# Refining a minibinder against elongation factor P

The target is elongation factor P from Novosphingobium, possibly a single domain of it: MLLLVAGVNPALAGPEGPAFTLRRGDYTCELPGHALTTAGIAQPQEDFTIRQGSIYSTSAGRGTYLATGDEIVMTTGPKKGEKYKRVSENYLRKLTRDGGESNLRCIRKVLNNNG

The starting design is a minibinder of 70 residues: QAPLVQIDFSEEDEETLTQMAKDLQELIRANQKKQAASSSGPSPAGRLLEAALRAQLRQVEDDLRRRRRQ

Predicted structure:
């Protein structure tokens, strides 16, 4: 019964696997809004754009980031020290300074790719 | 396993790269202070973060060295 490595080693490869880059694009950040609406409360001072080569940009300047597993850290530039958790491919949750989750979500704007 | 995350510095001037290296050194130092203050000692996550920060710093420093050889 032992070996049940059952032929897969997915858990260790995923989180500690390759360093990720975030999908490129414009990330717009918001706080939760009204319960019955689709819109959150925009926080444009939190917005950023992910570019190629582990670069992000904001209206205040550019910097670098690290993505390891589902954790993202802005490592240089105007957002240096800010952290996020990747909830899904297009959805980040900003972390507080002590590592907890904040209410801020940053969502990649999806362009009309099928249209 | 660890992918090469290559940063594209082509639009940055040398002054910006110097500031980036300083920013990275500050984050490494902050992370090391956190680990030293921890009653449990260094954690695997803290060691992984330090290694990743040092890898970025190495890329910045390598680029600076290449520019200065010109």
């Amino acid at each position: 019964m032992l070996l049940l490595v059952a032929g897969v080693n997915p858990a260790l490869a995923g989180p500690e696997g390759p360093a990720f880059t975030l999908r490129r694009g414009d990330y717009t950040c918001e706080l939760p809004g009204h319960a019955l609406t689709t819109a959150g409360i925009a926080q444009p001072q939190e917005d950023f754009t992910i570019r190629q080569g582990s670069i992000y940009s904001t209206s205040a300047g550019r910097g670098t980031y690290l993505a390891t597993g589902d954790e993202i850290v802005m490592t240089t530039g105007p957002k240096k020290g800010e952290k996020y958790k990747r909830v899904s491919e297009n959805y980040l949750r900003k972390l507080t300074r002590d590592g907890g989750e904040s209410n801020l979500r940053c969502i990649r704007k999806v362009l009309n790719n099928n249209g | 396993q660890a992918p090469l995350v290559q940063i594209d510095f082509s639009e940055e001037d040398e002054e910006t790269l110097t500031q980036m290296a300083k920013d990275l050194q500050e984050l490494i130092r902050a992370n090391q202070k956190k680990q030293a203050a921890s009653s449990s000692g260094p954690s695997p996550a803290g060691r992984l973060l330090e290694a990743a920060l040092r890898a970025q710093l190495r890329q910045v420093e390598d680029d600076l060295r290449r520019r200065r050889r010109q």

The site on the target consists of strands and neighbouring loops. The strands contribute Ile55, Thr64, Tyr65 and Leu66, along with the positively charged Arg62, while a loop supplies Thr75, Thr76, Gly77 and Lys80. The binder meets this surface with two helices and an N-terminal loop.

All structures and binding changes here are computed, coming from a model's assessment of each predicted interface and not from experiment. Each variant is compared with the parent sequence, the best design up to that point, which is initially the starting design.

## The first helix and the target's threonines

The first variant carries L24R, in the binder's first helix, and it underperforms badly in silico. In the parent, Leu24 rests against the target's Thr75 and Thr76. With arginine there, the model cannot place the binder reliably, so there are no new contacts to interpret. A plausible reason is that threonine methyl groups suit a nonpolar neighbour, whereas a buried positive charge would lose its water without gaining an acidic partner. Leu24 stays.

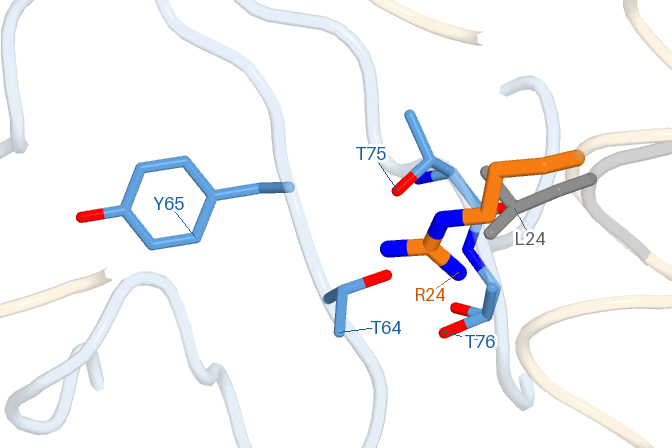
L24R with the variant laid onto the parent's pose, showing the old side chain in gray, the new one in orange and the target's Thr64, Tyr65, Thr75 and Thr76 in blue. Each close-up shows one of several predicted models, with close polar atoms joined by dashes; the description keeps to bonds found in a majority of the models.

One residue earlier, D23N makes predicted binding much weaker. The binder's Asp23 lies against the target's Thr76 and Lys80, forms a salt bridge with that lysine and hydrogen bonds to the backbone of Gly77. Asparagine is almost the same size but neutral. It still touches and hydrogen bonds to Lys80, but the other interactions go, and the binder's Ile7 also leaves the target's Ile55. This suggests that the negative charge helps anchor the helix, and the aspartate is kept.

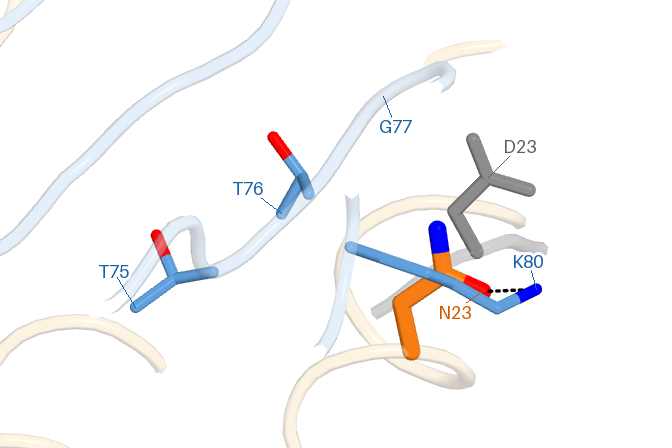
D23N beside the target's Thr75, Thr76, Gly77 and Lys80.

With M20A, in the same helix, the modelled interface deteriorates. The binder's Met20 spans the target's Thr64 and Thr76, but alanine reaches only Thr76. The binder also loses the hydrogen bond from Asp23 to the target's Gly77 and the salt bridge from Glu26 to the target's Lys80. The long nonpolar side chain probably helps seat the helix so that its polar neighbours line up. Methionine remains.

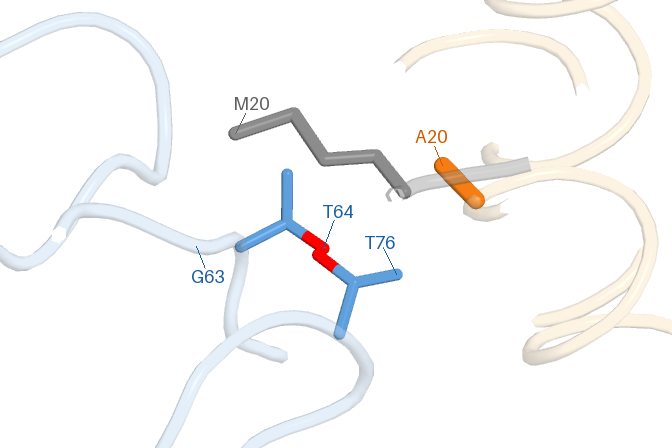
M20A with the target's Gly63, Thr64 and Thr76.

## The N-terminal loop together with the helices

Combining E11K and E12F in the binder's loop with D23N in its first helix sends computed binding sharply down. In the parent, both glutamates form salt bridges with the target's Arg62, and the variant has no dependable docked structure. Lysine might be repelled by that arginine, but D23N was already very damaging alone, so the result says little about either loop replacement. None is adopted.

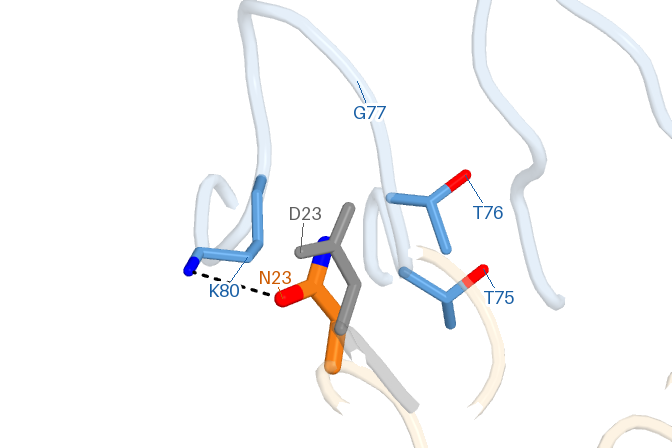
D23N, one of this variant's replacements, near the target's Thr75, Thr76, Gly77 and Lys80.

The next variant combines V5P, E12F and E26D, and it outperforms the parent in silico. The binder's Val5 only grazed the target's Ser54, whereas Pro5 lies against Phe20 and Thr21. Phe12 gives up the salt bridge to Arg62 and covers the target's Ile55 and Thr64. Asp26, though shorter than glutamate, preserves the salt bridge to Lys80.

The rest of the binder's loop adjusts too. Asp8 gains a backbone-to-backbone hydrogen bond with the target's Gly53, and Glu11 moves against Ile55 as Ile7 leaves it. Better coverage of nonpolar surface is a reasonable explanation, although no single replacement can take the credit. This variant becomes the parent sequence.

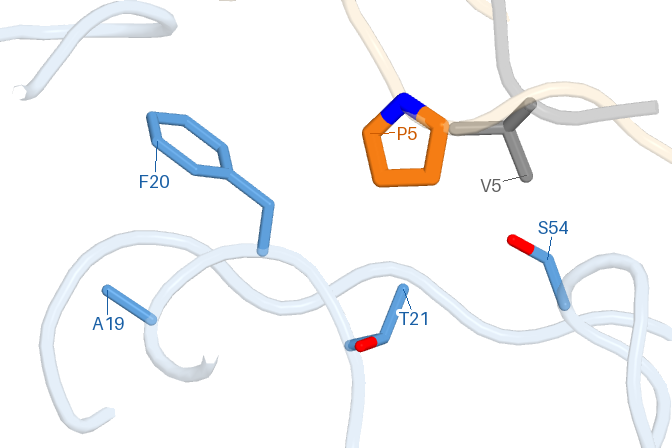
V5P alongside the target's Ala19, Phe20, Thr21 and Ser54.

Predicted affinity is lower when E11Y, L27E and L48I are made together. In the new parent, the binder's Glu11 forms salt bridges with the target's Arg51 and Arg62; tyrosine touches Ile55 and Arg62 but cannot pair charges. In the first helix, Leu27 leans on the target's Thr75 and Lys80, while its glutamate replacement contacts Val73 instead, and the binder's Asp26 loses its salt bridge. In the second helix, Ile48 meets the target's Thr68 more fully than leucine did. The losses seem to outweigh that gain, though their separate costs are unknown, and the parent is unchanged.

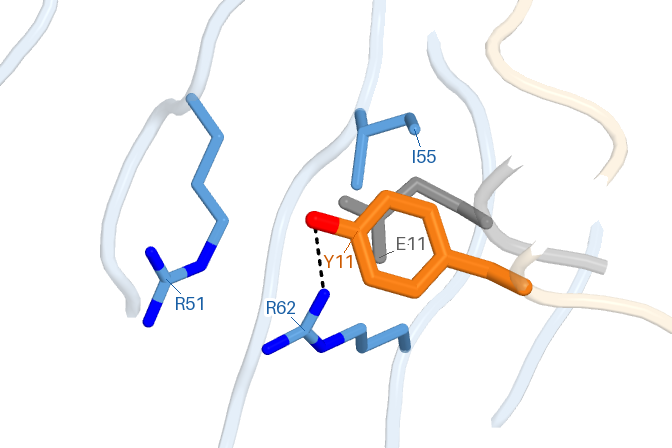
E11Y facing the target's Arg51, Ile55 and Arg62.

## The outer stretch of the loop

At the binder's N-terminus, Q1A leaves predicted binding essentially unchanged. Neither glutamine nor alanine makes lasting contact with the target, so shortening the side chain presumably removes nothing useful. Like other replacements that make no difference, it is not carried forward.

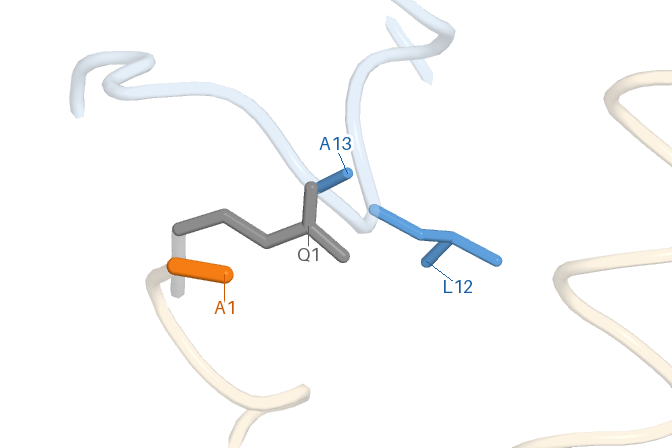
Q1A with the target's Leu12 and Ala13.

P5N performs about as well as the parent in silico. The binder's Pro5 sits against the target's Phe20 and Thr21, while asparagine only brushes these residues and Ser54. The proline's contacts therefore appear dispensable, which hints that the earlier gain owed more to its companion replacements. Pro5 stays in the parent.

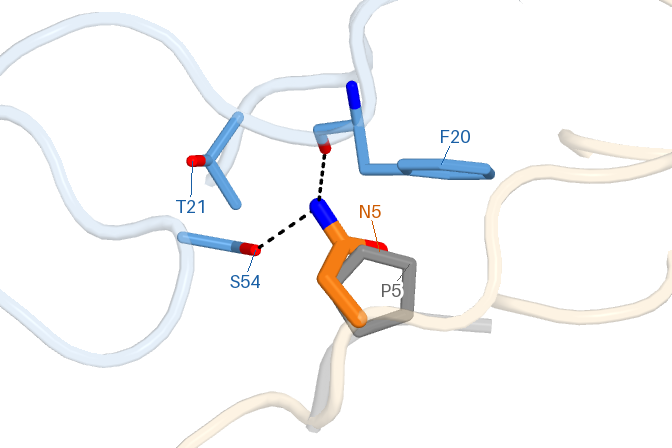
P5N near the target's Phe20, Thr21 and Ser54.

Computed binding also holds steady with I7V. The binder's Ile7 touches the target's Thr64, and valine, another branched nonpolar residue, does the same with one carbon fewer. That extra carbon seems to add little, and the parent keeps isoleucine.

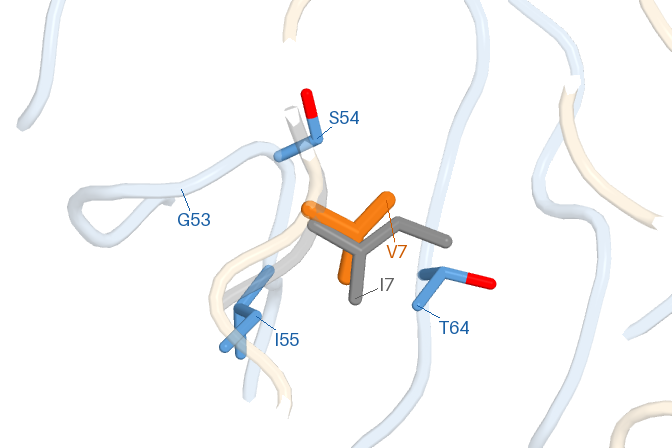
I7V among the target's Gly53, Ser54, Ile55 and Thr64.

## Contacts with the target's Lys80 loop and strands

When D23N is made in the current parent, predicted affinity is lower. The binder's Asn23 still touches the target's Lys80, but lacks the aspartate's salt bridge, its hydrogen bond to Gly77 and its contact with Thr76. The binder's Asp26 and Leu27 lose hold of Lys80 as well. The penalty is milder than in the starting design, but both backgrounds suggest that the charge organizes this patch. Asp23 is retained.

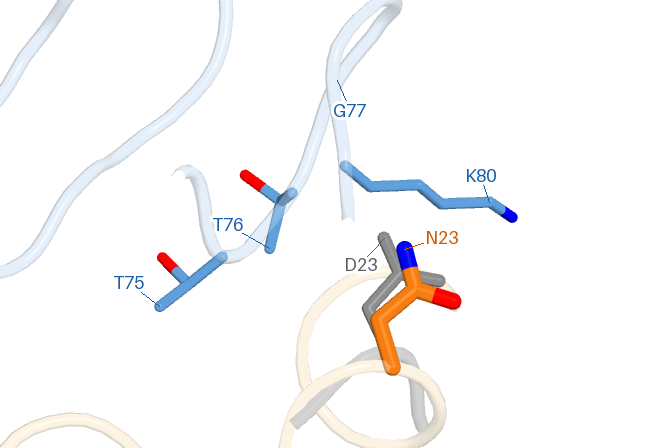
D23N in the current parent, with the target's Thr75, Thr76, Gly77 and Lys80.

F12Y adds just a hydroxyl group to the binder's loop, and the modelled interface deteriorates severely. Phe12 lies over the target's Ile55 and Thr64, whereas the tyrosine variant finds no trustworthy placement. The hydroxyl may crowd the site or lack a hydrogen-bonding partner, but there are no contacts to settle the question. Phenylalanine stays.

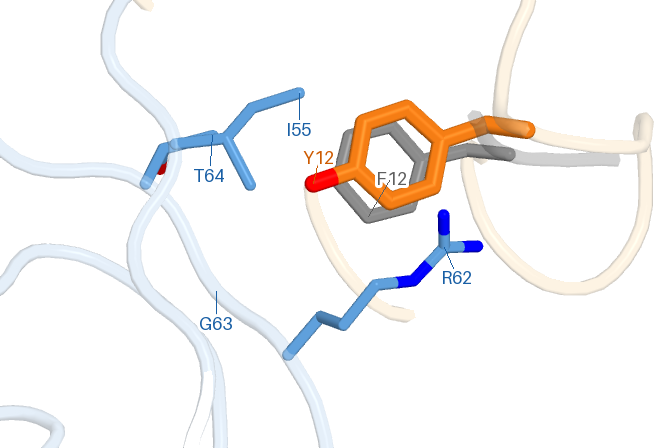
F12Y next to the target's Ile55, Arg62, Gly63 and Thr64.

In the second helix, Q56N gives far weaker predicted binding. The binder's Gln56 hydrogen bonds to the target's Tyr65 backbone and to Thr75, while lying against Leu66. Asparagine offers the same amide on a shorter stem, but forms neither bond and only skims Leu66 and Thr75. Reach appears to matter as much as chemistry here, so Gln56 is kept.

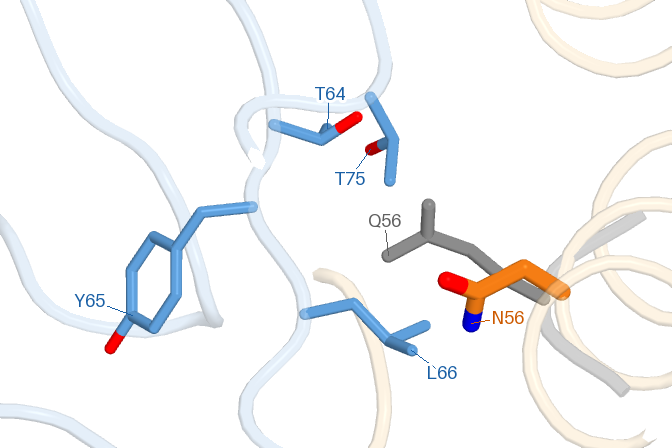
Q56N with the target's Thr64, Tyr65, Leu66 and Thr75.

## Across the loop and both helices

A variant with A2V, E11F and L24Y is about level with the parent in silico. The binder's Val2 touches the target's Phe20, as alanine did. Phe11 trades the glutamate's salt bridges for contact with Arg51, Ile55 and Arg62, while Tyr24 keeps leucine's contacts with Thr75 and Thr76 and adds a hydrogen bond to Thr64. Elsewhere, the binder's Pro3 gains the target's Phe20, Pro5 exchanges Thr21 for Pro15, and Phe12 reaches Gly63.

Gains and losses may cancel. Still, position 24 accommodates a large neutral ring in this setting, which points to charge more than bulk as arginine's problem. The parent remains as it was.

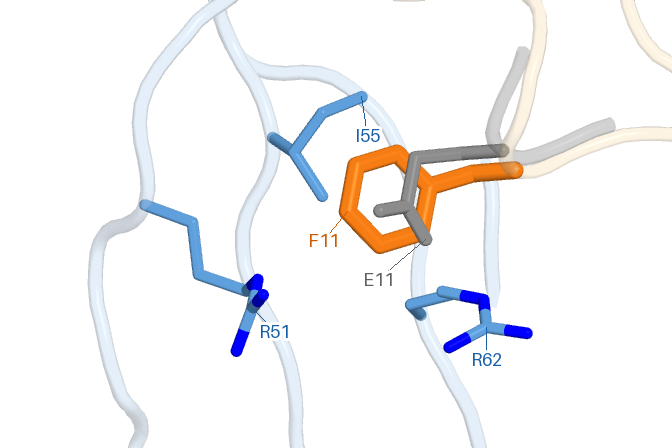
E11F beside the target's Arg51, Ile55 and Arg62.

P44M, in the binder's second helix, has no appreciable effect on predicted affinity. Neither proline nor methionine engages the target consistently, so the added nonpolar surface apparently goes unused. The replacement is set aside.

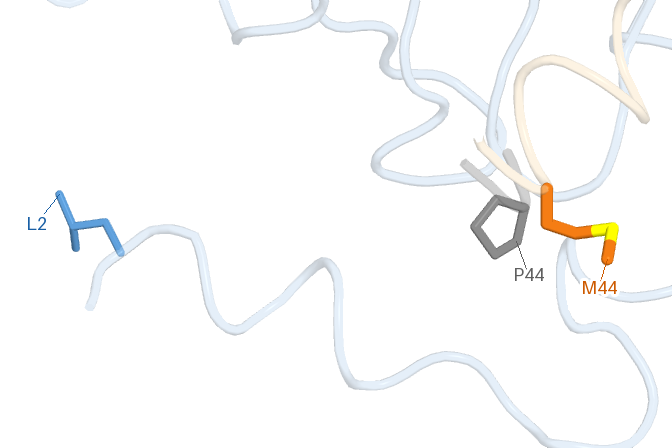
P44M with the target's Leu2.

Computed binding goes down steeply with L4M, F12Q and D26V together. The binder's Met4 preserves leucine's contact with the target's Leu66. Gln12, however, makes only glancing contact with Ile55 and Arg62 in place of phenylalanine's hold on Ile55 and Thr64, and Val26 has no charge to offer Lys80. The binder's Glu11 and Leu27 also slip off Ile55 and Lys80, respectively. The changes at positions 12 and 26 are the likelier causes, though this variant cannot separate them, and none is kept.

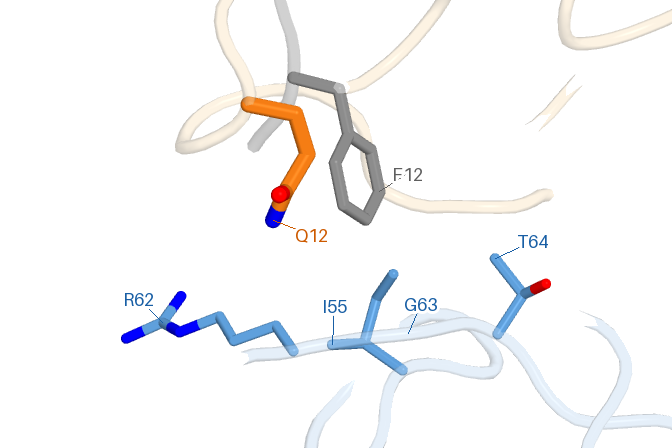
F12Q near the target's Ile55, Arg62, Gly63 and Thr64.

With L4V alone, predicted binding is stronger. Valine touches the target's Leu66 just as leucine did, while the binder's Pro3 gains contact with the target's Phe20 and Pro5 loses Thr21. The smaller side chain may let the loop settle differently, but the contacts do not clearly explain the gain. This variant becomes the parent sequence.

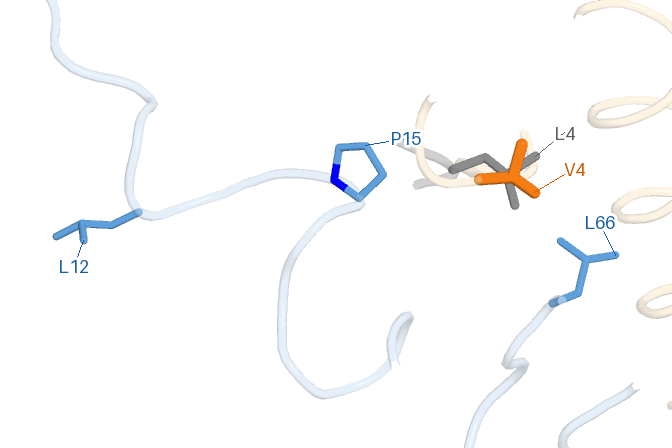
L4V with the target's Leu12, Pro15 and Leu66.

## What the predictions favor at this site

The best design overall carries L4V, V5P, E12F and E26D: QAPVPQIDFSEFDEETLTQMAKDLQDLIRANQKKQAASSSGPSPAGRLLEAALRAQLRQVEDDLRRRRRQ

Its interface is modelled with confidence, and its predicted binding is much stronger than that of the starting design.

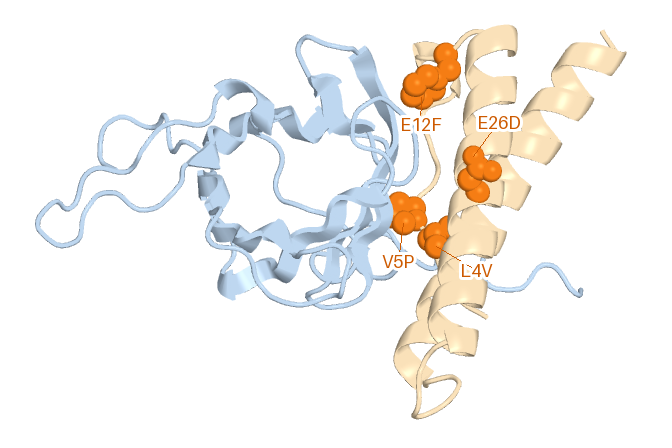
The whole final complex, with the target in pale blue, the binder in pale orange and the side chains that differ from the start as orange spheres.

The predictions favor precise polar anchors surrounded by nonpolar contact. The binder needs a negative charge at position 23, where aspartate engages the target's Lys80 and Gly77 backbone, and the reach of glutamine at position 56, to bond with the Tyr65 backbone and Thr75. An acid at position 26 and leucine at 27 also meet Lys80, although they were changed only in combinations.

Around these anchors, the models prefer phenylalanine at binder position 12 over the target's Ile55 and Thr64, a long nonpolar residue at 20 beside Thr76, and an uncharged, largely nonpolar one at 24 against Thr75 and Thr76. Valine is favored over leucine at position 4, next to the target's Leu66, which the binder's untested Ala52 and Leu53 also cover. Positions 1, 5, 7 and 44 tolerate the alternatives tried, and the salt bridges at 11 appear replaceable in at least one combination.

The predictions argue against neutralizing Asp23, shortening Gln56 or Met20, putting arginine at position 24, or adding a hydroxyl to Phe12. At these binder positions, even a chemically conservative replacement can carry a large predicted cost.